# Mutating a nanobody against a cyclic nucleotide-binding domain-containing protein

Our target is a cyclic nucleotide-binding domain-containing protein from Bullifex porci.

Target sequence: MEQGVNMVREAKYKKGNIIYRQGEAANEIFFIKYGSVYLYLDYKKEGEKLISIAREGKVFGELGVIESKPRTMTAVAADETIVTIVDKESFPSYIKENQNKMIIIMESLSSRIRAQSQKLVKACKVVATYLEEKESKKSVDKALIEKMKTLAAEDRRAKG

Starting nanobody, numbered sequentially rather than by an antibody scheme: QVQLQESGGGSVQAGGSLRLSCVASGSSRSFAAMDWYRQAPGKQRELVAGILEVGNTNYGDFVKGRFTISRDNAKNTVYLQMDSLKPEDTAVYYCAAIELSGGGPPKHYWGHGTQVTVSS

Predicted structure:
Amino acid sequence: MEQGVNMVREAKYKKGNIIYRQGEAANEIFFIKYGSVYLYLDYKKEGEKLISIAREGKVFGELGVIESKPRTMTAVAADETIVTIVDKESFPSYIKENQNKMIIIMESLSSRIRAQSQKLVKACKVVATYLEEKESKKSVDKALIEKMKTLAAEDRRAKG
Amino acid sequence: QVQLQESGGGSVQAGGSLRLSCVASGSSRSFAAMDWYRQAPGKQRELVAGILEVGNTNYGDFVKGRFTISRDNAKNTVYLQMDSLKPEDTAVYYCAAIELSGGGPPKHYWGHGTQVTVSS
């Protein structure tokens, strides 16, 4: 009667279980009911880096599904973890019936934007300091220096 | 051997502020993540805030912008600025750190905890 409708399921992972690997096709979104998931770049390789931790009540694996692109990171269960798994084809219907899950996705994206903005401001401060030191010795693009100082000052007012 | 030492706890009236610090010693490597957890009597330990070596932060839903986590990677120190404290924030606050082990499961370290008491 109903076709393809119930690719929404629960799964349980033990600590260290690999949920998906970097480079795989992104066909599922995961909502964490319990536990946590580590998201690695270059897992178990030279340059391995922990990029994100998805914790209880949060989402992971959504970007590749939303963008129709491969997994950018390897997801590994940090501890005993229980997830709701929603396949790509079921995602629109699932969100229609579970609008609070869309809020969770939006919060995840907002948090990432804020984190990247903070990193950008820090980078601008470093560059501005470096360029000021070079200005004392040689010609320097003063417009660039003033731009970096303006961005850094805006960050101080926003925090202060 | 890695040790985590919390400081900055104490008693404060509702609406007040505290700043917690946690210093990690016994490892020359920076940690992939440093977190603050809290546990009130009879309740489960819950995440307050976490910060990754790469700078990304996350907060428990109950924080609602009142707390700010930061870290100094050179000193292996994490800070928690707690503002607009409420009696519900009364708990023992624990520092935790995650060390990557080069392909094995990450290692977790916990501090001994520091008491935060918020009176109405």

The structures and effects on binding all come from computation, so take them as plausible estimates that nobody has measured.

## Val54Gln and Gly103Gln

We begin with Val54Gln in CDR2 and Gly103Gln in CDR3, and the predicted effect is strongly negative. Our reference, meaning the best design so far, is the starting nanobody. Its Val54 just brushes the target's Lys49, Leu50, Ile51 and Lys119, while Gly103 grazes the target's Lys44 and Glu48. The mutant cannot be placed reliably on the target. Losing a hydrophobic side chain or a flexible glycine could be responsible.

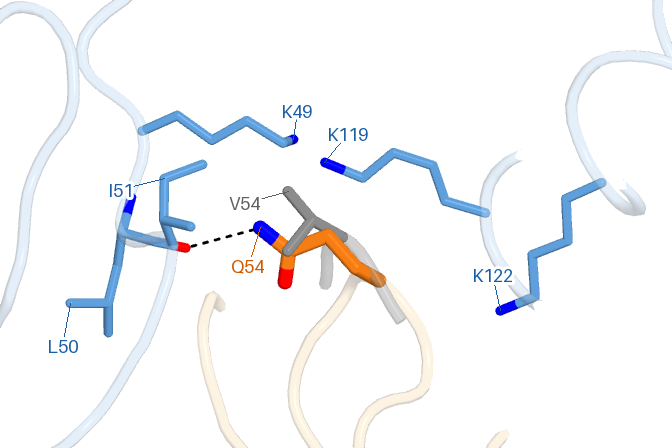
Val54Gln near the target's Lys49, Leu50, Ile51 and Lys119, with the old side chain gray, the new one orange and target residues blue. Each close-up shows one of several predicted models, with close polar atoms joined by dashes; some don't hold up in repeat predictions, and the text doesn't count them.

## Phe31Met and Val54Leu

Next come Phe31Met in CDR1 and Val54Leu in CDR2, giving a much poorer predicted binder. Phe31 has no lasting contact with the target, and leucine keeps position 54 hydrophobic, yet the binding arrangement becomes uncertain. The contacts offer no clear explanation.

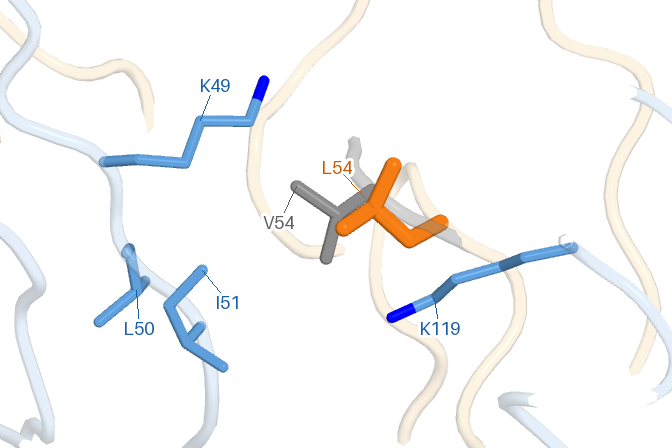
Val54Leu beside the target's Lys49, Leu50, Ile51 and Lys119.

## Val54Pro and Asn56Val

With Val54Pro and Asn56Val, both in CDR2, the predicted effect is sharply negative. The reference's Asn56 lightly touches the target's Ile51 and Ala115, while the mutant finds no dependable position. Proline restricts the backbone and removes an amide hydrogen, which might distort this loop, though we cannot separate its effect from valine's.

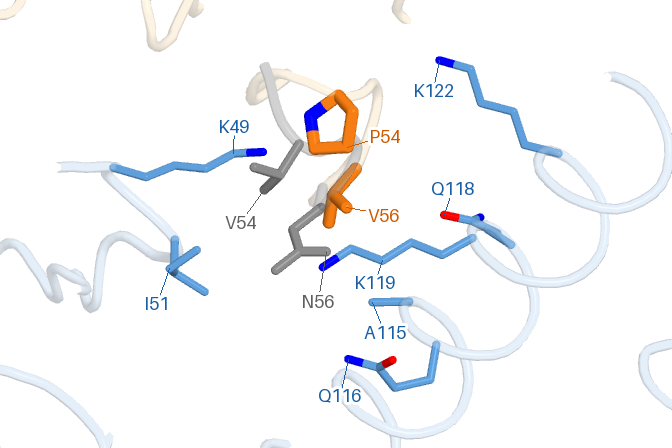
Val54Pro and Asn56Val with the target's Lys49, Ile51, Ala115, Gln116 and Lys119.

## Val54Asn and His108Glu

This mutant pairs Val54Asn with His108Glu in CDR3, and it is a far poorer predicted binder. The reference's His108 hydrogen-bonds to the target's Tyr38. We replace its ring with a negative charge and make position 54 polar. Either might contribute to the loss of a well-defined complex.

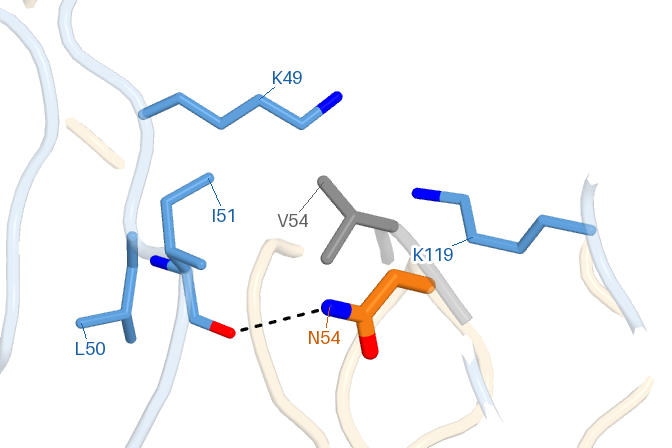
Val54Asn near the target's Lys49, Leu50, Ile51 and Lys119.

## Asn58Gln and His108Val

Now take Asn58Gln in CDR2 with His108Val. The predicted effect is roughly neutral, so we keep the reference. The binder's Asn58 hardly reaches the target's Arg55, whereas the longer glutamine hydrogen-bonds to it and rests against it. Meanwhile, Val108 gives up the hydrogen bond to the target's Tyr38, leaving only a glancing contact. A gain and a loss may be cancelling, and the complex evidently can hold together in the model without histidine's bond.

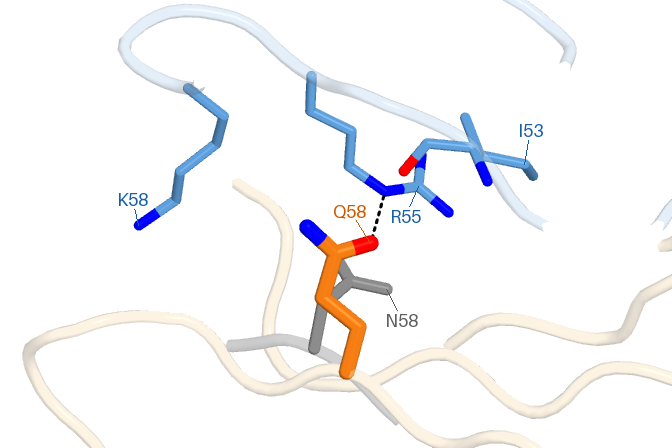
Asn58Gln with the target's Ile53, Arg55 and Lys58.

## Val54Leu and Asn56Ile

Combining Val54Leu with Asn56Ile has a large negative predicted effect. The light contacts of these binder positions around the target's Ile51 give way to an unresolved arrangement. Both mutants carrying Leu54 have fared badly, though each has another mutation. Simply adding hydrophobic bulk to CDR2 appears insufficient.

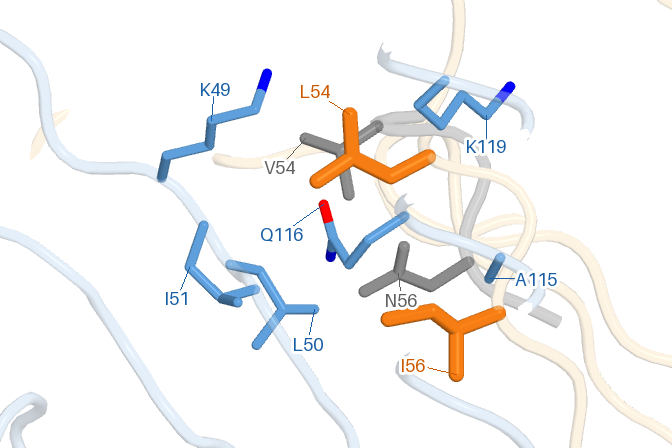
Val54Leu and Asn56Ile near the target's Lys49, Leu50, Ile51, Ala115 and Lys119.

## Leu52Ser and Thr57Ser

Staying in CDR2, Leu52Ser with Thr57Ser makes a poorer predicted binder. The binder's Leu52 lies against the target's Ser52 and Ile53, on a strand, and Thr57 skims the target's Ser111, on a helix. The mutant's placement is doubtful. Serine is small and polar, so lost hydrophobic packing at position 52 is a reasonable suspect.

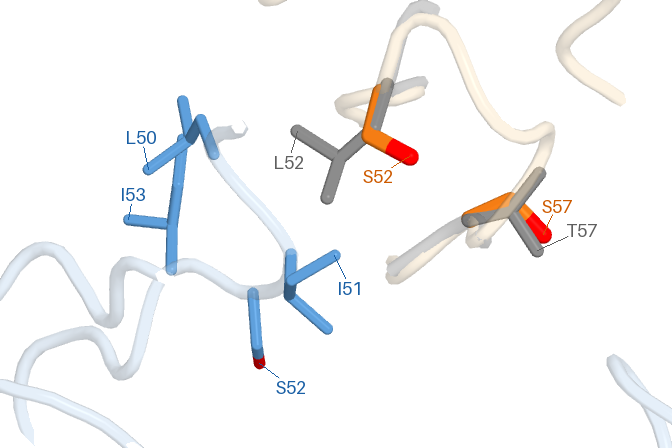
Leu52Ser and Thr57Ser, overlaid on the reference's pose, with the target's Leu50, Ile51, Ser52 and Ile53.

## Leu52Asn and Leu100Gly

For Leu52Asn together with Leu100Gly in CDR3, the predicted effect is heavily negative. Both binder leucines lean on the same target strand, Leu52 on Ser52 and Ile53, and Leu100 on Leu50. Asparagine is polar and glycine has no side chain, so the mutant probably loses hydrophobic support in both loops. No convincing complex emerges.

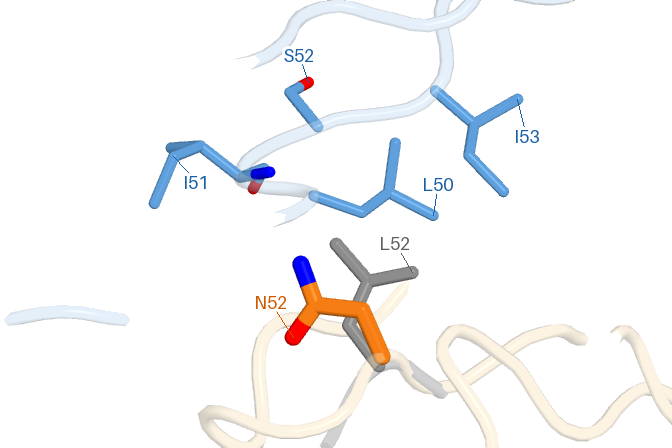
Leu52Asn, superimposed on the reference's pose, beside the target's Leu50, Ile51, Ser52 and Ile53.

## Asn58Phe and Pro106Val

What about Asn58Phe with Pro106Val in CDR3? This is a much poorer predicted binder, with no settled orientation. The reference's Pro106 sits against the target's Tyr38, and proline rings often pair well with aromatic faces. Valine may lose that fit and loosen the loop. Phenylalanine, meanwhile, cannot offer the target's Arg55 the hydrogen bond that glutamine did.

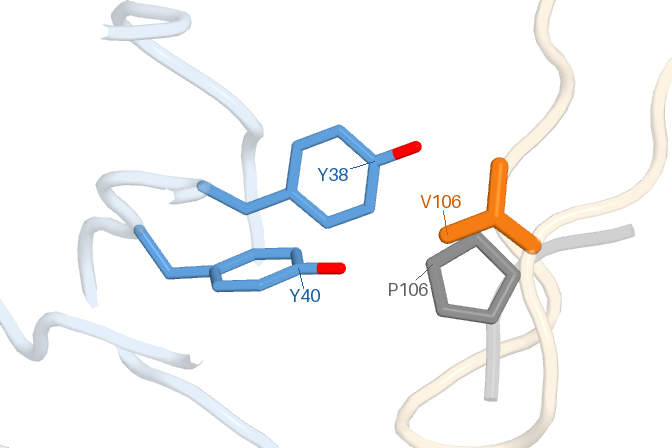
Pro106Val next to the target's Tyr38 and Tyr40.

## Leu52Ala and Glu99Leu

Leu52Ala with Glu99Leu in CDR3 also has a strongly negative predicted effect, and we cannot say where the mutant sits. Glu99 has no persistent target contact, so any role it plays is presumably indirect. Alanine may be too small to replace leucine against the target's Ser52 and Ile53. Together with serine and asparagine, this suggests that binder position 52 needs some hydrophobic bulk.

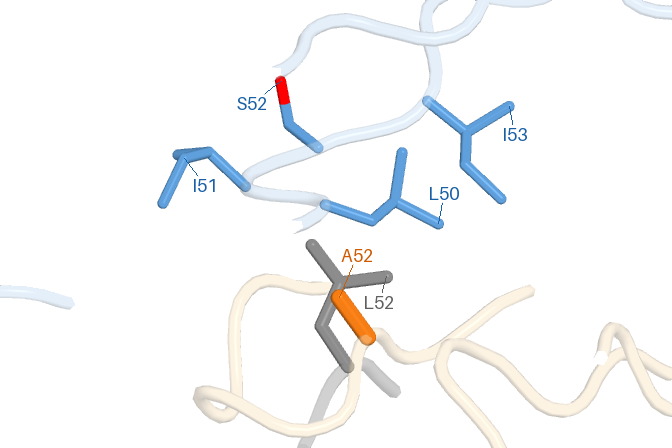
Leu52Ala with the target's Leu50, Ile51, Ser52 and Ile53.

## Val54Trp and Asn56Leu

We turn to Val54Trp with Asn56Leu. The predicted effect is positive, and this mutant becomes the reference. Where valine made only faint contacts, Trp54 hydrogen-bonds to the backbone of the target's Ile51 and presses against its Ala115 and Gln116. Leu56, replacing another marginal contact, settles against the target's Ser52, Ser111 and Ala115.

Both new side chains now bridge the target's strand and helix. Tryptophan combines a long, broad ring with a hydrogen-bond donor, which glutamine, leucine, proline and asparagine cannot match. Leucine at 56 branches farther from the backbone than valine or isoleucine and may fit better. Those are inferences, and the credit belongs to the pair.

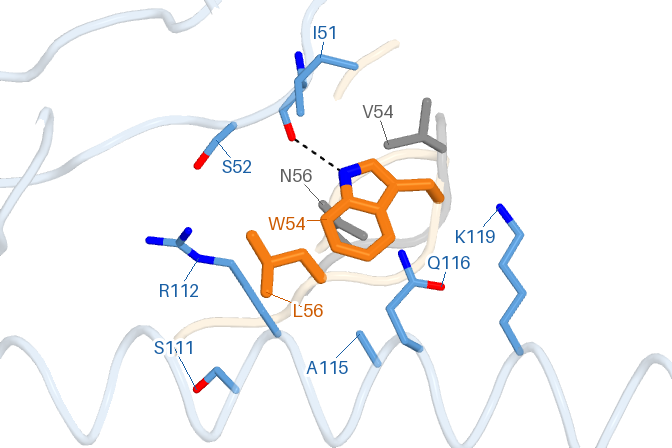
Val54Trp and Asn56Leu among the target's Ile51, Ser52, Ser111, Arg112, Ala115 and Gln116.

## Asn58Asp and Gly102Leu

Adding Asn58Asp and, in CDR3, Gly102Leu gives a better predicted binder, and we carry both forward. Aspartate is nearly the same shape as asparagine but negatively charged, and it turns a faint contact with the target's Arg55 into a salt bridge. The binder's Tyr37 also gains a hydrogen bond to that arginine. Gly102 used to graze the target's Glu48, while Leu102 has no consistent partner. The contacts therefore point toward aspartate, although no mutant tests it alone.

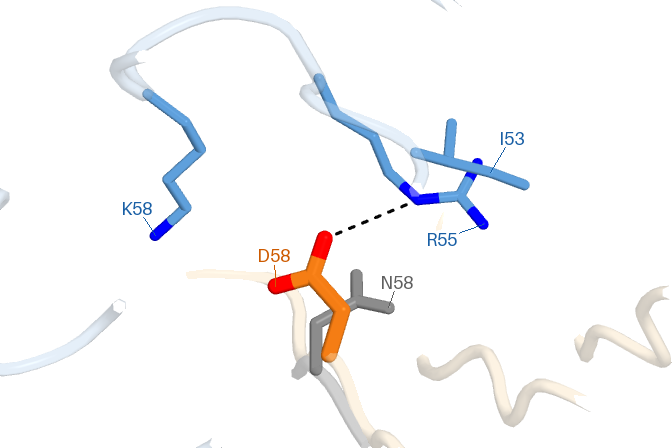
Asn58Asp beside the target's Ile53, Arg55 and Lys58.

## Leu52Val and Gly104Tyr

With Leu52Val and, in CDR3, Gly104Tyr, the predicted effect is positive, so both join the reference. The binder's Leu52 has been contacting the target's Ile51, Ser52 and Ile53, and valine keeps only Ile51. Position 104 makes no sustained contact before or after.

The gains appear elsewhere. The binder's Glu53 forms a salt bridge with the target's Lys49, and Leu102 now lies against the target's Lys44 and Lys45. Perhaps the loops settle differently. Valine retains hydrophobic bulk that serine, asparagine and alanine lack, though those were tried in a different background.

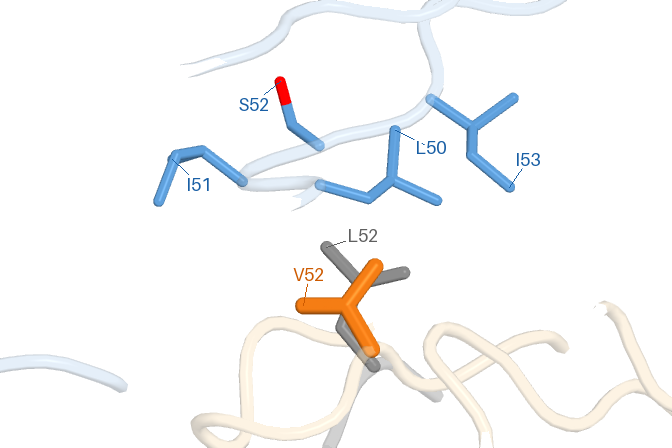
Leu52Val with the target's Leu50, Ile51, Ser52 and Ile53.

## Glu53Gln and Pro106Lys

Next, Glu53Gln in CDR2 with Pro106Lys produces a far poorer predicted binder, whose position is unreliable. Glutamine removes the charge that pairs with the target's Lys49. Lysine removes the proline ring from the target's Tyr38 and brings positive charge toward a lysine-rich surface. Both replacements of Pro106 have accompanied large losses, suggesting that its ring matters.

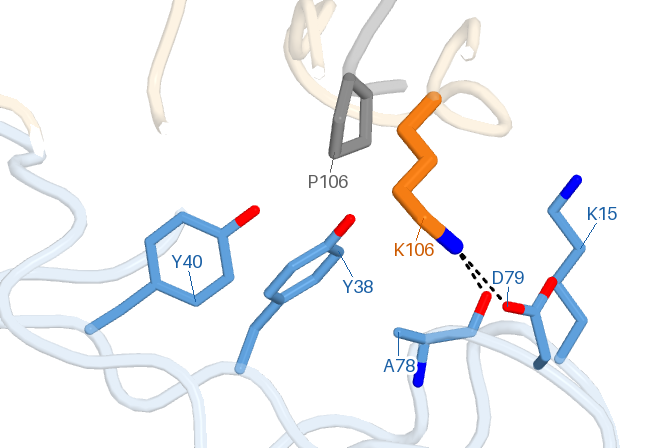
Pro106Lys near the target's Lys15, Tyr38 and Tyr40.

## Asp58Gly and His108Arg

For Asp58Gly with His108Arg, the predicted effect is severely negative, and the complex is no longer well defined. Glycine cannot make the salt bridge to the target's Arg55, and arginine replaces the histidine bonded to the target's Tyr38. Neutral residues at binder positions 58 and 108 were tolerated earlier, so the lost bonds may be only part of the story. Arginine's bulk and charge could also hurt.

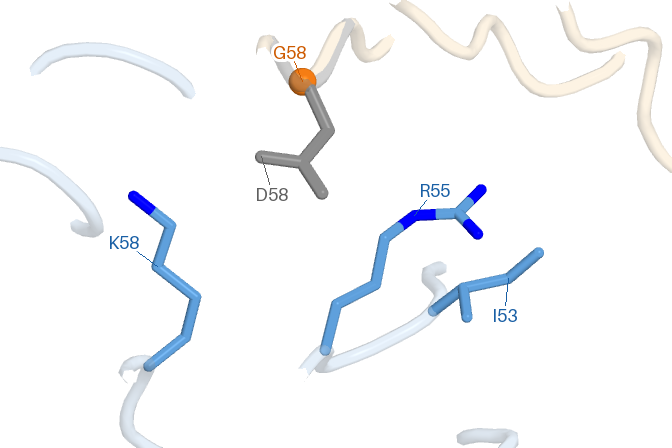
Asp58Gly, laid over the reference's pose, with the target's Ile53, Arg55 and Lys58.

## Ala32Leu and Asp35Gln

In CDR1, Ala32Leu with Asp35Gln gives a much poorer predicted binder that lacks a trustworthy placement. The reference's Ala32 fits against the target's Leu50, where leucine might be too large. Asp35 forms a salt bridge with the target's Arg55, which neutral glutamine cannot preserve. Crowding, lost charge or both could explain the result.

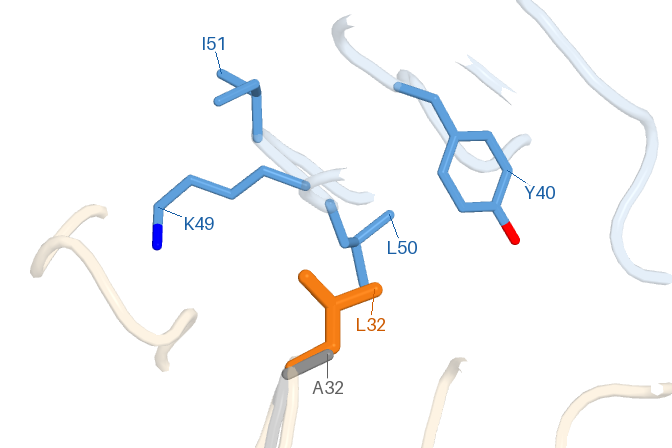
Ala32Leu, overlaid on the reference's pose, near the target's Tyr40, Lys49, Leu50 and Ile51.

## The final design

Our best design carries Leu52Val, Val54Trp, Asn56Leu, Asn58Asp, Gly102Leu and Gly104Tyr. It is a far better predicted binder than the starting nanobody, with a confidently modelled interface.

Final sequence: QVQLQESGGGSVQAGGSLRLSCVASGSSRSFAAMDWYRQAPGKQRELVAGIVEWGLTDYGDFVKGRFTISRDNAKNTVYLQMDSLKPEDTAVYYCAAIELSLGYPPKHYWGHGTQVTVSS

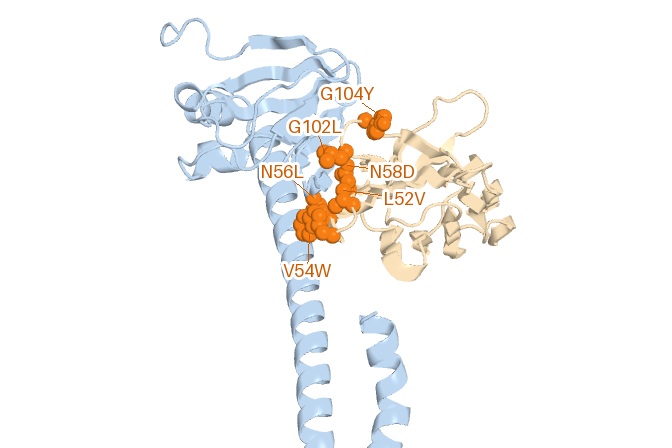
The whole final complex, with the target pale blue, the binder pale orange and side chains that differ from the start as orange spheres.

## What this target wants

So what do the predictions favor? First, they favor CDR2 side chains that span the target's strand and helix. The binder's Trp54 bonds to the backbone of the target's Ile51 and reaches Ala115 and Gln116, while Leu56 covers the target's Ser52, Ser111, Arg112 and Ala115. Alongside them, the binder's Val52 offers a compact hydrophobic contact to Ile51, and the backbone of its Thr57 bonds to Ser111.

Second, they favor acids facing the target's basic residues. The binder's Asp35 and Asp58 pair with the target's Arg55, its Glu53 with Lys49, and its framework Asp61 with Lys58. The binder's Leu47 also rests against that arginine.

Third, they favor close packing from the other loops. The binder's small Ala32 meets the target's Leu50. In CDR3, Ile98 and Pro106 sit against the target's Tyr38, with His108 adding a hydrogen bond. The binder's Leu100 now contacts the target's Tyr40, and Leu102 meets Lys44 and Lys45.

The predictions discourage tiny or polar residues at binder position 52, smaller substitutes for Trp54, extra bulk at 32, replacing Pro106, charged substitutes for His108, and removing the acids. Since every mutant carries a pair of mutations, these preferences are best supported in the combinations we have seen.